Biochemist: Which surface does this minibinder cover? Its target is a universal stress protein from Bacillales.

Target sequence: MYKHILLAVDGSDNSFRAAQDAVNIATSNTLIEIISVISTEGITSQAAHAGTLDNLEQNYRTKFAREEQFIKNNHANYKVVITHGHAGRMISKYANDNKVNLVVIGCRGLNPMHEMVFGSVSTYVTKNANCSTLLVK

Starting binder sequence: MPEYIVIIPYGSLPILLIAALLARRLGLPVKVVMITEDEEREGYIEAFRLPGDDKNTLRARVTFDDGEVKEYVFRLN

Folding the sequences together gives this model.
Amino acid sequence: MYKHILLAVDGSDNSFRAAQDAVNIATSNTLIEIISVISTEGITSQAAHAGTLDNLEQNYRTKFAREEQFIKNNHANYKVVITHGHAGRMISKYANDNKVNLVVIGCRGLNPMHEMVFGSVSTYVTKNANCSTLLVK
Amino acid sequence: MPEYIVIIPYGSLPILLIAALLARRLGLPVKVVMITEDEEREGYIEAFRLPGDDKNTLRARVTFDDGEVKEYVFRLN
């Protein structure tokens, strides 16, 4: 039984499947915490291409909105944390600092253009988080 | 309503802007954790507008738990 699941999301199909698995594992006593990490490079690029504040808002929301809506519809006890940095480092640090019991993360969705085999984020988290990690294909 | 938290590393105005945009969308204050060299400071961020602001201006107010207030203006374009 997991009391605190950290679900890493980026709006990809892999992270949506990770959200589905997190709900299937969770019980009514489980906190699911959704973490969205905005990359250092992503913020500048999103602002430059958005042109308006409304577009910028929409761009960052697409990184977690589908997963959040699914969790909201299927699990009552959830939170959302948004932060900035290297995704692997920030997810691992958050999991360790908050003594998360399980990290659920997609294998390929977080940066597919820059990782041609398996996601570098999921690899980093597996090596650096103190708790178990569920990698979802 | 679930809790939303935005963790803002010190010097990161872009994340502060994203927190302000979230507060604007929700119409409610959003919890923020501002990380500095010496401490983590908790507070809430609100978005607001003044008369005459165009659509690409966003104003934000962070109220820290100790009562200190900081205000920001963001302009896109």

Structural biologist: It covers an exposed strand edge and the neighboring helices. The binder's first strand pairs with target V80 and I82 through backbone hydrogen bonds, while its first helix lies against target I38, I43, L53, L56 and Y60. Every structure and binding effect we discuss is computed, not measured.

Biochemist: What happens with I to E at binder position 5?

Structural biologist: Predicted affinity decreases. Both residues make the same backbone hydrogen bonds with target V80 and I82, so the contacts at this strand position don't explain the drop.

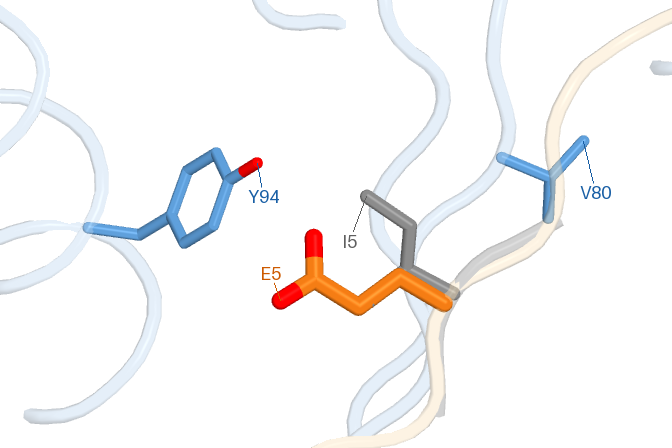
I to E at position 5, with the old side chain gray, the new one orange, and target V80 and Y94 blue. Dashes in these pictures mark polar contacts in a single prediction; the description keeps to bonds found in a majority of the models.

Biochemist: And E to D at position 3, with L to V at position 76?

Structural biologist: That candidate is strongly disfavored by the calculation and has no reliable bound structure. In the starting binder's loops, E3 forms a salt bridge with target K79, and L76 rests against target A47, G51, T52 and L53. Shorter side chains may fail to reach these partners, but neither mutation can be singled out.

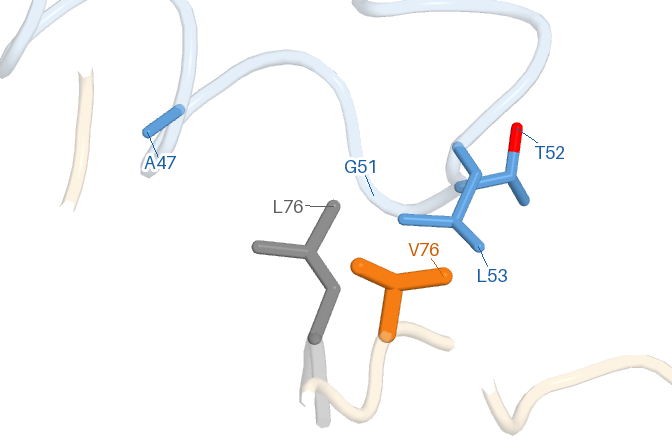
L to V at position 76, near target A47, G51, T52 and L53.

Biochemist: What about P to I at position 2, with L to Y at position 76?

Structural biologist: The pair is expected to hurt. Binder I2 keeps proline's contact with target Y78 and adds K72, while Y76 keeps leucine's partners. Elsewhere, binder I7 loses its hydrogen bond to target T83, and the helix loses contacts with target L53 and L56. The added bulk may unsettle the fit.

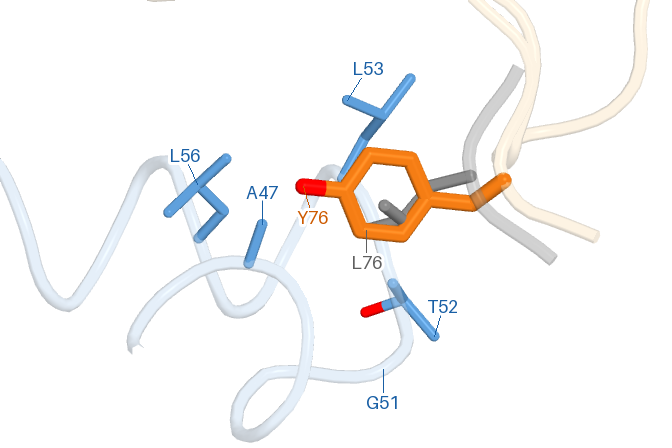
L to Y at position 76, near target A47, G51, T52, L53 and L56.

Biochemist: And P to Y at position 2 alone?

Structural biologist: Predicted affinity decreases sharply. Tyrosine also touches target K72 as well as Y78, so an extra contact is no guarantee of improvement. The contacts leave this penalty unexplained.

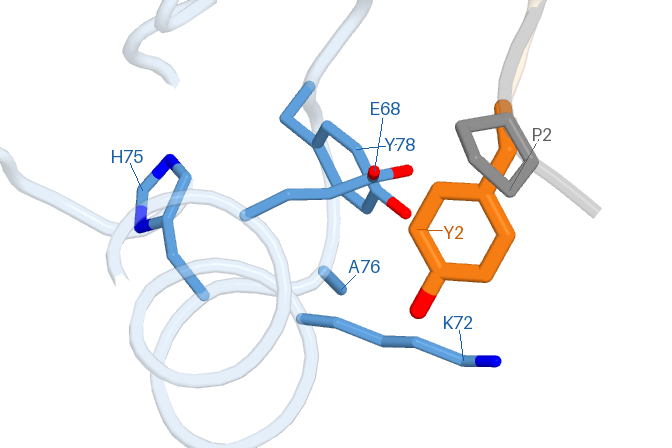
P to Y at position 2, near target E68, K72 and Y78.

Biochemist: How about P to N at position 14, with L to M at position 21?

Structural biologist: This candidate is far less likely to bind, by the model, which cannot place it confidently. In the binder helix, P14 touches target I43, and L21 touches target L53, L56, E57 and Y60. Polar asparagine or flexible methionine could disturb this largely hydrophobic packing.

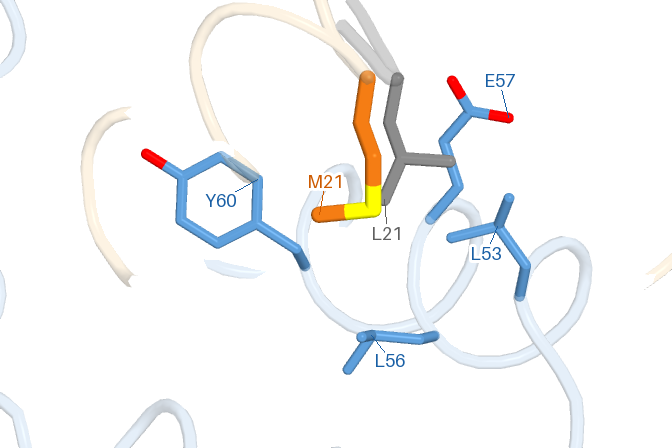
L to M at position 21, near target L53, L56, E57 and Y60.

Biochemist: What does S to N at position 12 do?

Structural biologist: It is predicted to diminish binding. This loop serine only grazes target H84, whereas asparagine hydrogen bonds to target T40. Perhaps that bond does not repay the cost of shedding water. We keep the starting design.

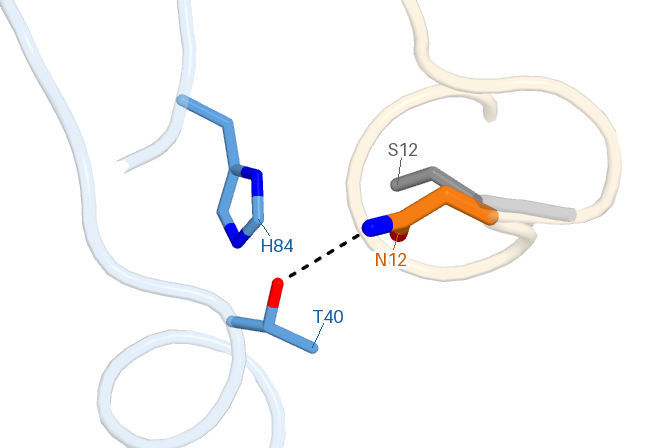
S to N at position 12, near target T40 and H84.

Biochemist: And P to Y at position 9, together with S to N at position 12?

Structural biologist: Predicted affinity increases, making this the best design so far. Binder Y9, like the strand proline it replaces, only brushes target H84, and N12 lightly touches target T40, I43 and H84. Contacts shift along the binder: Y4 and I5 gain interactions with target V80, while P2 and E3 lose some of theirs. Since N12 alone is disfavored, tyrosine seems to make the difference, though it may need N12 alongside. Both carry forward.

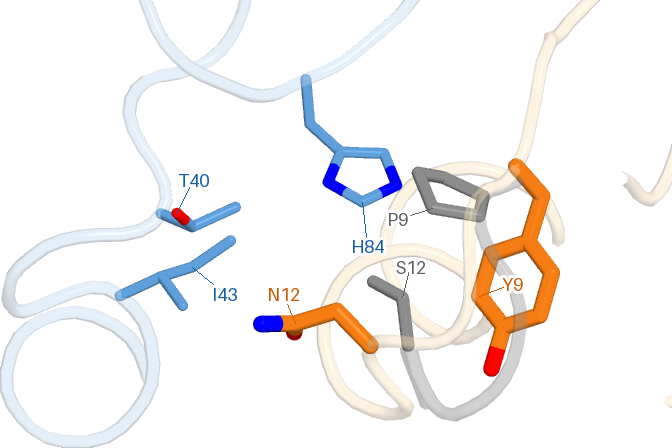
P to Y at position 9 and S to N at position 12, near target T40, I43 and H84.

Biochemist: From there, what about Y to D at position 10?

Structural biologist: The calculation disfavors it. This loop tyrosine lies against target H84 and M90, with a backbone hydrogen bond to H84. Aspartate hydrogen bonds to H84 but gives up the packing, a loss that may outweigh contacts gained elsewhere.

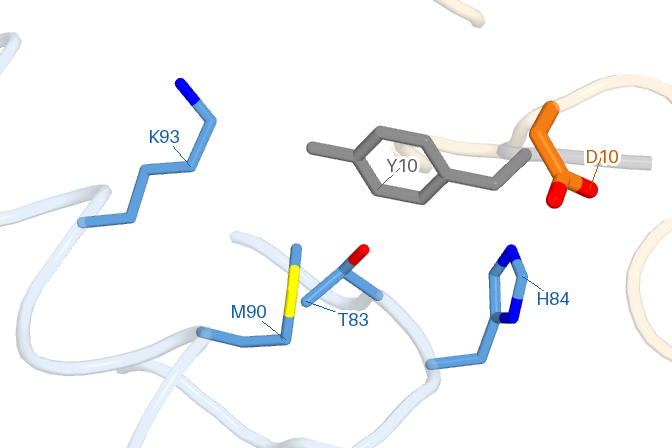
Y to D at position 10, near target T83, H84, M90 and K93.

Biochemist: And P to A at position 14?

Structural biologist: It is expected to hurt greatly here. Proline contacts target I43, whereas the alanine candidate has no dependable placement on the target. That leaves no new contacts from which to read a cause.

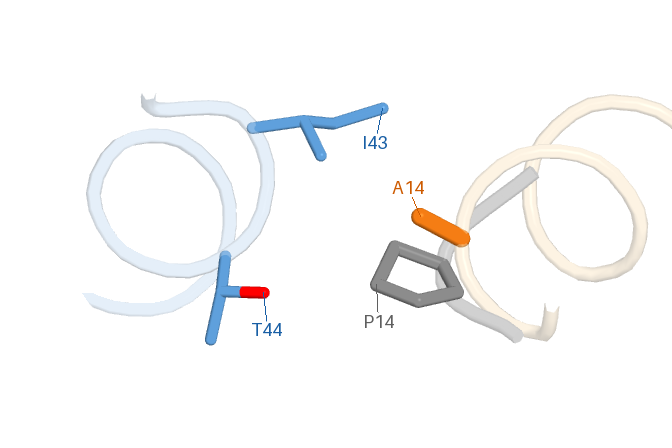
P to A at position 14, laid onto the earlier design's pose, near target I43 and T44.

Biochemist: What comes of I to G at position 18?

Structural biologist: Predicted affinity decreases steeply. Isoleucine nestles against target L56 and Y60, but glycine hardly reaches them, and the binder shifts. Glycine probably leaves a hydrophobic gap and may also destabilize the helix.

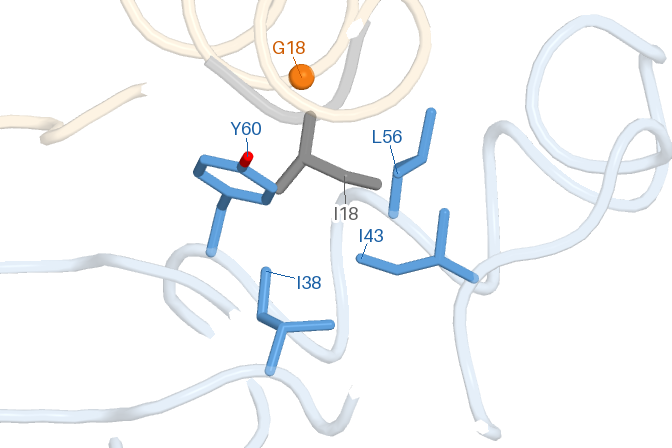
I to G at position 18, near target I38, I43, L56 and Y60.

Biochemist: How about L to D at position 28, with K to P at position 55?

Structural biologist: Together they are predicted to boost binding, and both join the best design so far. Before and after, position 28 has no lasting target contact and position 55 only skims target L53. Binder P2 and E3 regain their contacts, including the salt bridge to target K79, while Y4 and I5 give back their gains. These loop mutations may act through the binder's own shape, but their contributions can't be separated.

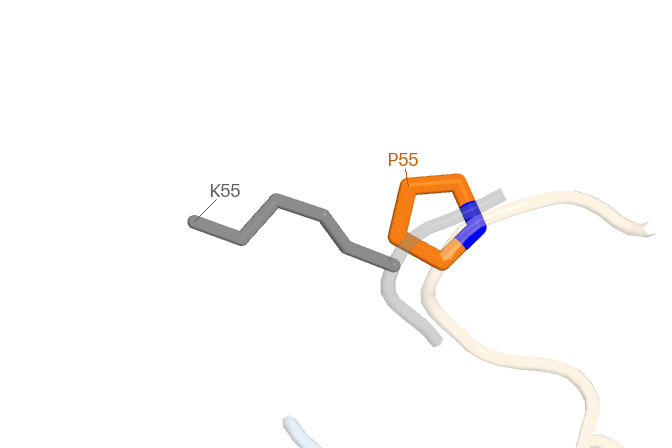
K to P at position 55, with no target residue close enough to draw.

Biochemist: And I to H at position 15, with N to V at position 56?

Structural biologist: By the model, that candidate is much less likely to bind, and its placement is uncertain. Binder I15, on the helix, sits against target I38, I43 and H84, while binder N56, in a loop, hydrogen bonds to the backbone of target G51 and L53. Histidine brings polarity to a greasy patch, and valine's side chain cannot hydrogen bond. Either could be responsible.

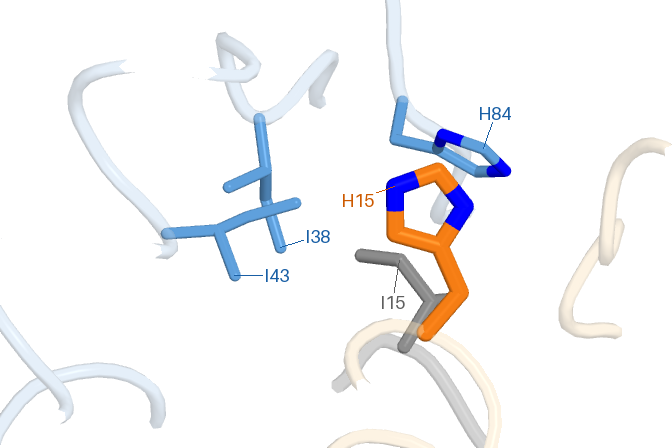
I to H at position 15, laid onto the earlier design's pose, near target I38, I43 and H84.

Biochemist: What does I to E at position 5 do in the best design so far?

Structural biologist: Here it is expected to help, and it carries forward. The backbone bonds to target V80 and I82 persist, but glutamate sits near the similarly charged target E33. Binder E3 also loses its salt bridge, and L17 its contact with target L53. None of that explains the gain, though the reversal shows that a mutation's predicted effect can depend on the surrounding sequence.

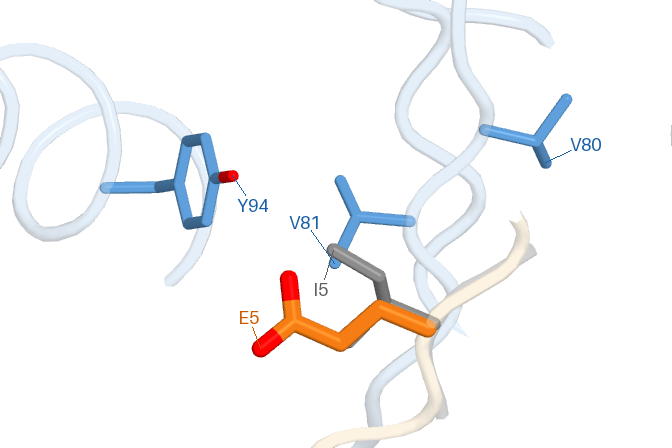
I to E at position 5, near target V80, V81 and Y94.

Biochemist: And M to F at position 34?

Structural biologist: Predicted affinity is about unchanged, so methionine stays. Neither residue, on the binder's second strand, consistently touches the target, although binder I15 loses contact with target I43.

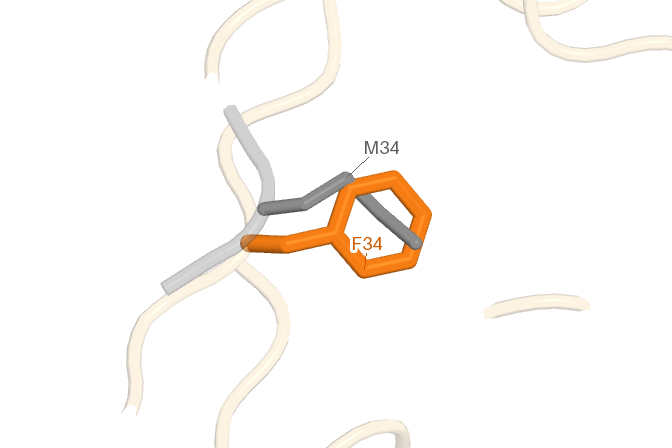
M to F at position 34, with no target residue close enough to draw.

Biochemist: What about I to W at position 7?

Structural biologist: It is predicted to diminish binding greatly. Tryptophan keeps isoleucine's packing against target V81 and Y94 and its hydrogen bonds to I82 and T83, so the contacts offer no clear cause. A compact, branched side chain may suit this strand site better than a large ring.

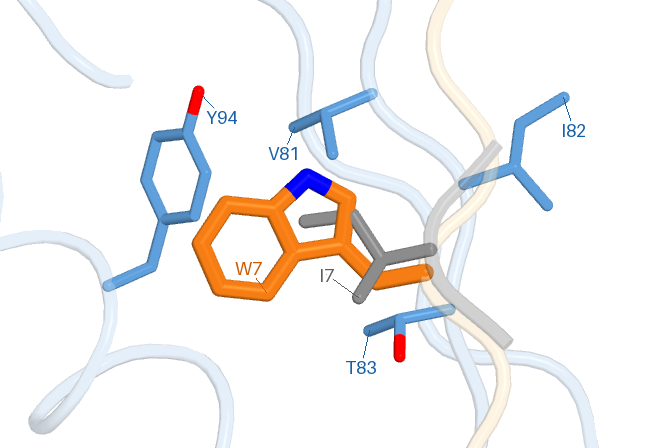
I to W at position 7, near target V81, I82, T83 and Y94.

Biochemist: How does P to A at position 14 fare on the present sequence?

Structural biologist: The calculation is essentially indifferent, so proline stays. Alanine has only a glancing contact with target I43, while binder L17 gains one with target L53. The earlier need for proline appears to depend on the background, which now differs at positions 5, 28 and 55.

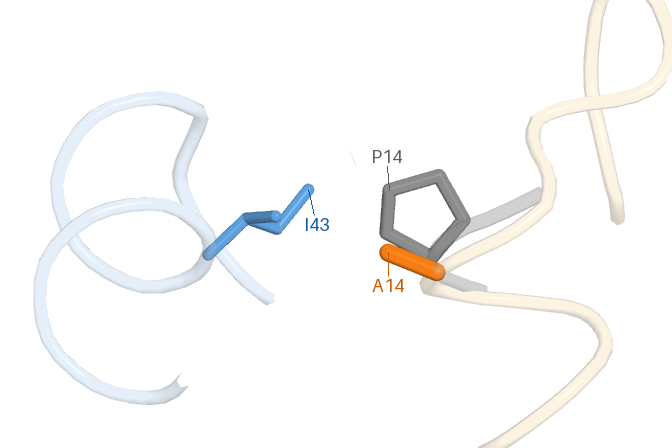
P to A at position 14, near target I43.

Biochemist: And M to P at position 1, with L to E at position 50?

Structural biologist: They are expected to make little difference, and neither is kept. Both loop positions lack persistent target contacts before and after.

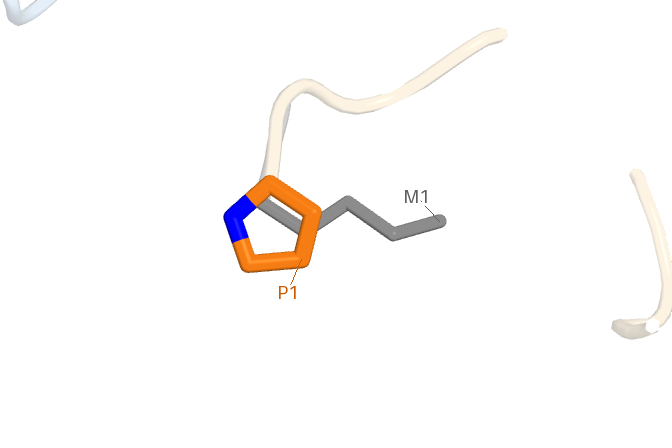
M to P at position 1, with no target residue close enough to draw.

Biochemist: Which design comes out best overall?

Structural biologist: The one combining I to E at position 5, P to Y at position 9, S to N at position 12, L to D at position 28 and K to P at position 55. The calculation strongly favors it over the start, and its interface is confidently predicted.

Final binder sequence: MPEYEVIIYYGNLPILLIAALLARRLGDPVKVVMITEDEEREGYIEAFRLPGDDPNTLRARVTFDDGEVKEYVFRLN

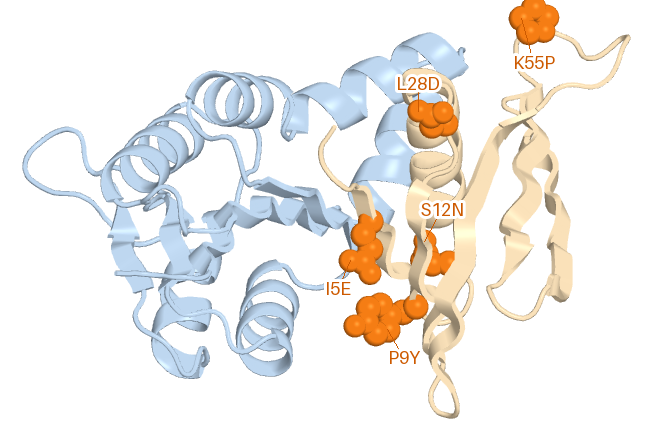
The final complex, with the target pale blue, the binder pale orange, and side chains that differ from the start as orange spheres.

Biochemist: So what does this target want from a binder?

Structural biologist: The predictions favor a strand paired with target V80 and I82, with binder Y4 hydrogen bonding to target E68 and a compact hydrophobic residue at position 7 against target V81 and Y94. They also favor an aromatic ring against target H84 and M90, supplied by binder Y10 earlier and by Y9 in the final design.

On the helix, the favored design keeps hydrophobic I15, L17, I18 and L21 over target I38, I43, L53, L56 and Y60, with binder R24 forming salt bridges to target D54 and E57. Binder N56 offers a polar side chain to the backbone of target G51 and L53, and binder L76 packs nearby. Of these helix and loop residues, only I18 is tested alone.

The predictions argue against glycine at position 18, tryptophan at 7, tyrosine at 2 and aspartate at 10. Positions 5, 12 and 14 give different answers in different sequences, so judge them afresh whenever the rest of the binder changes.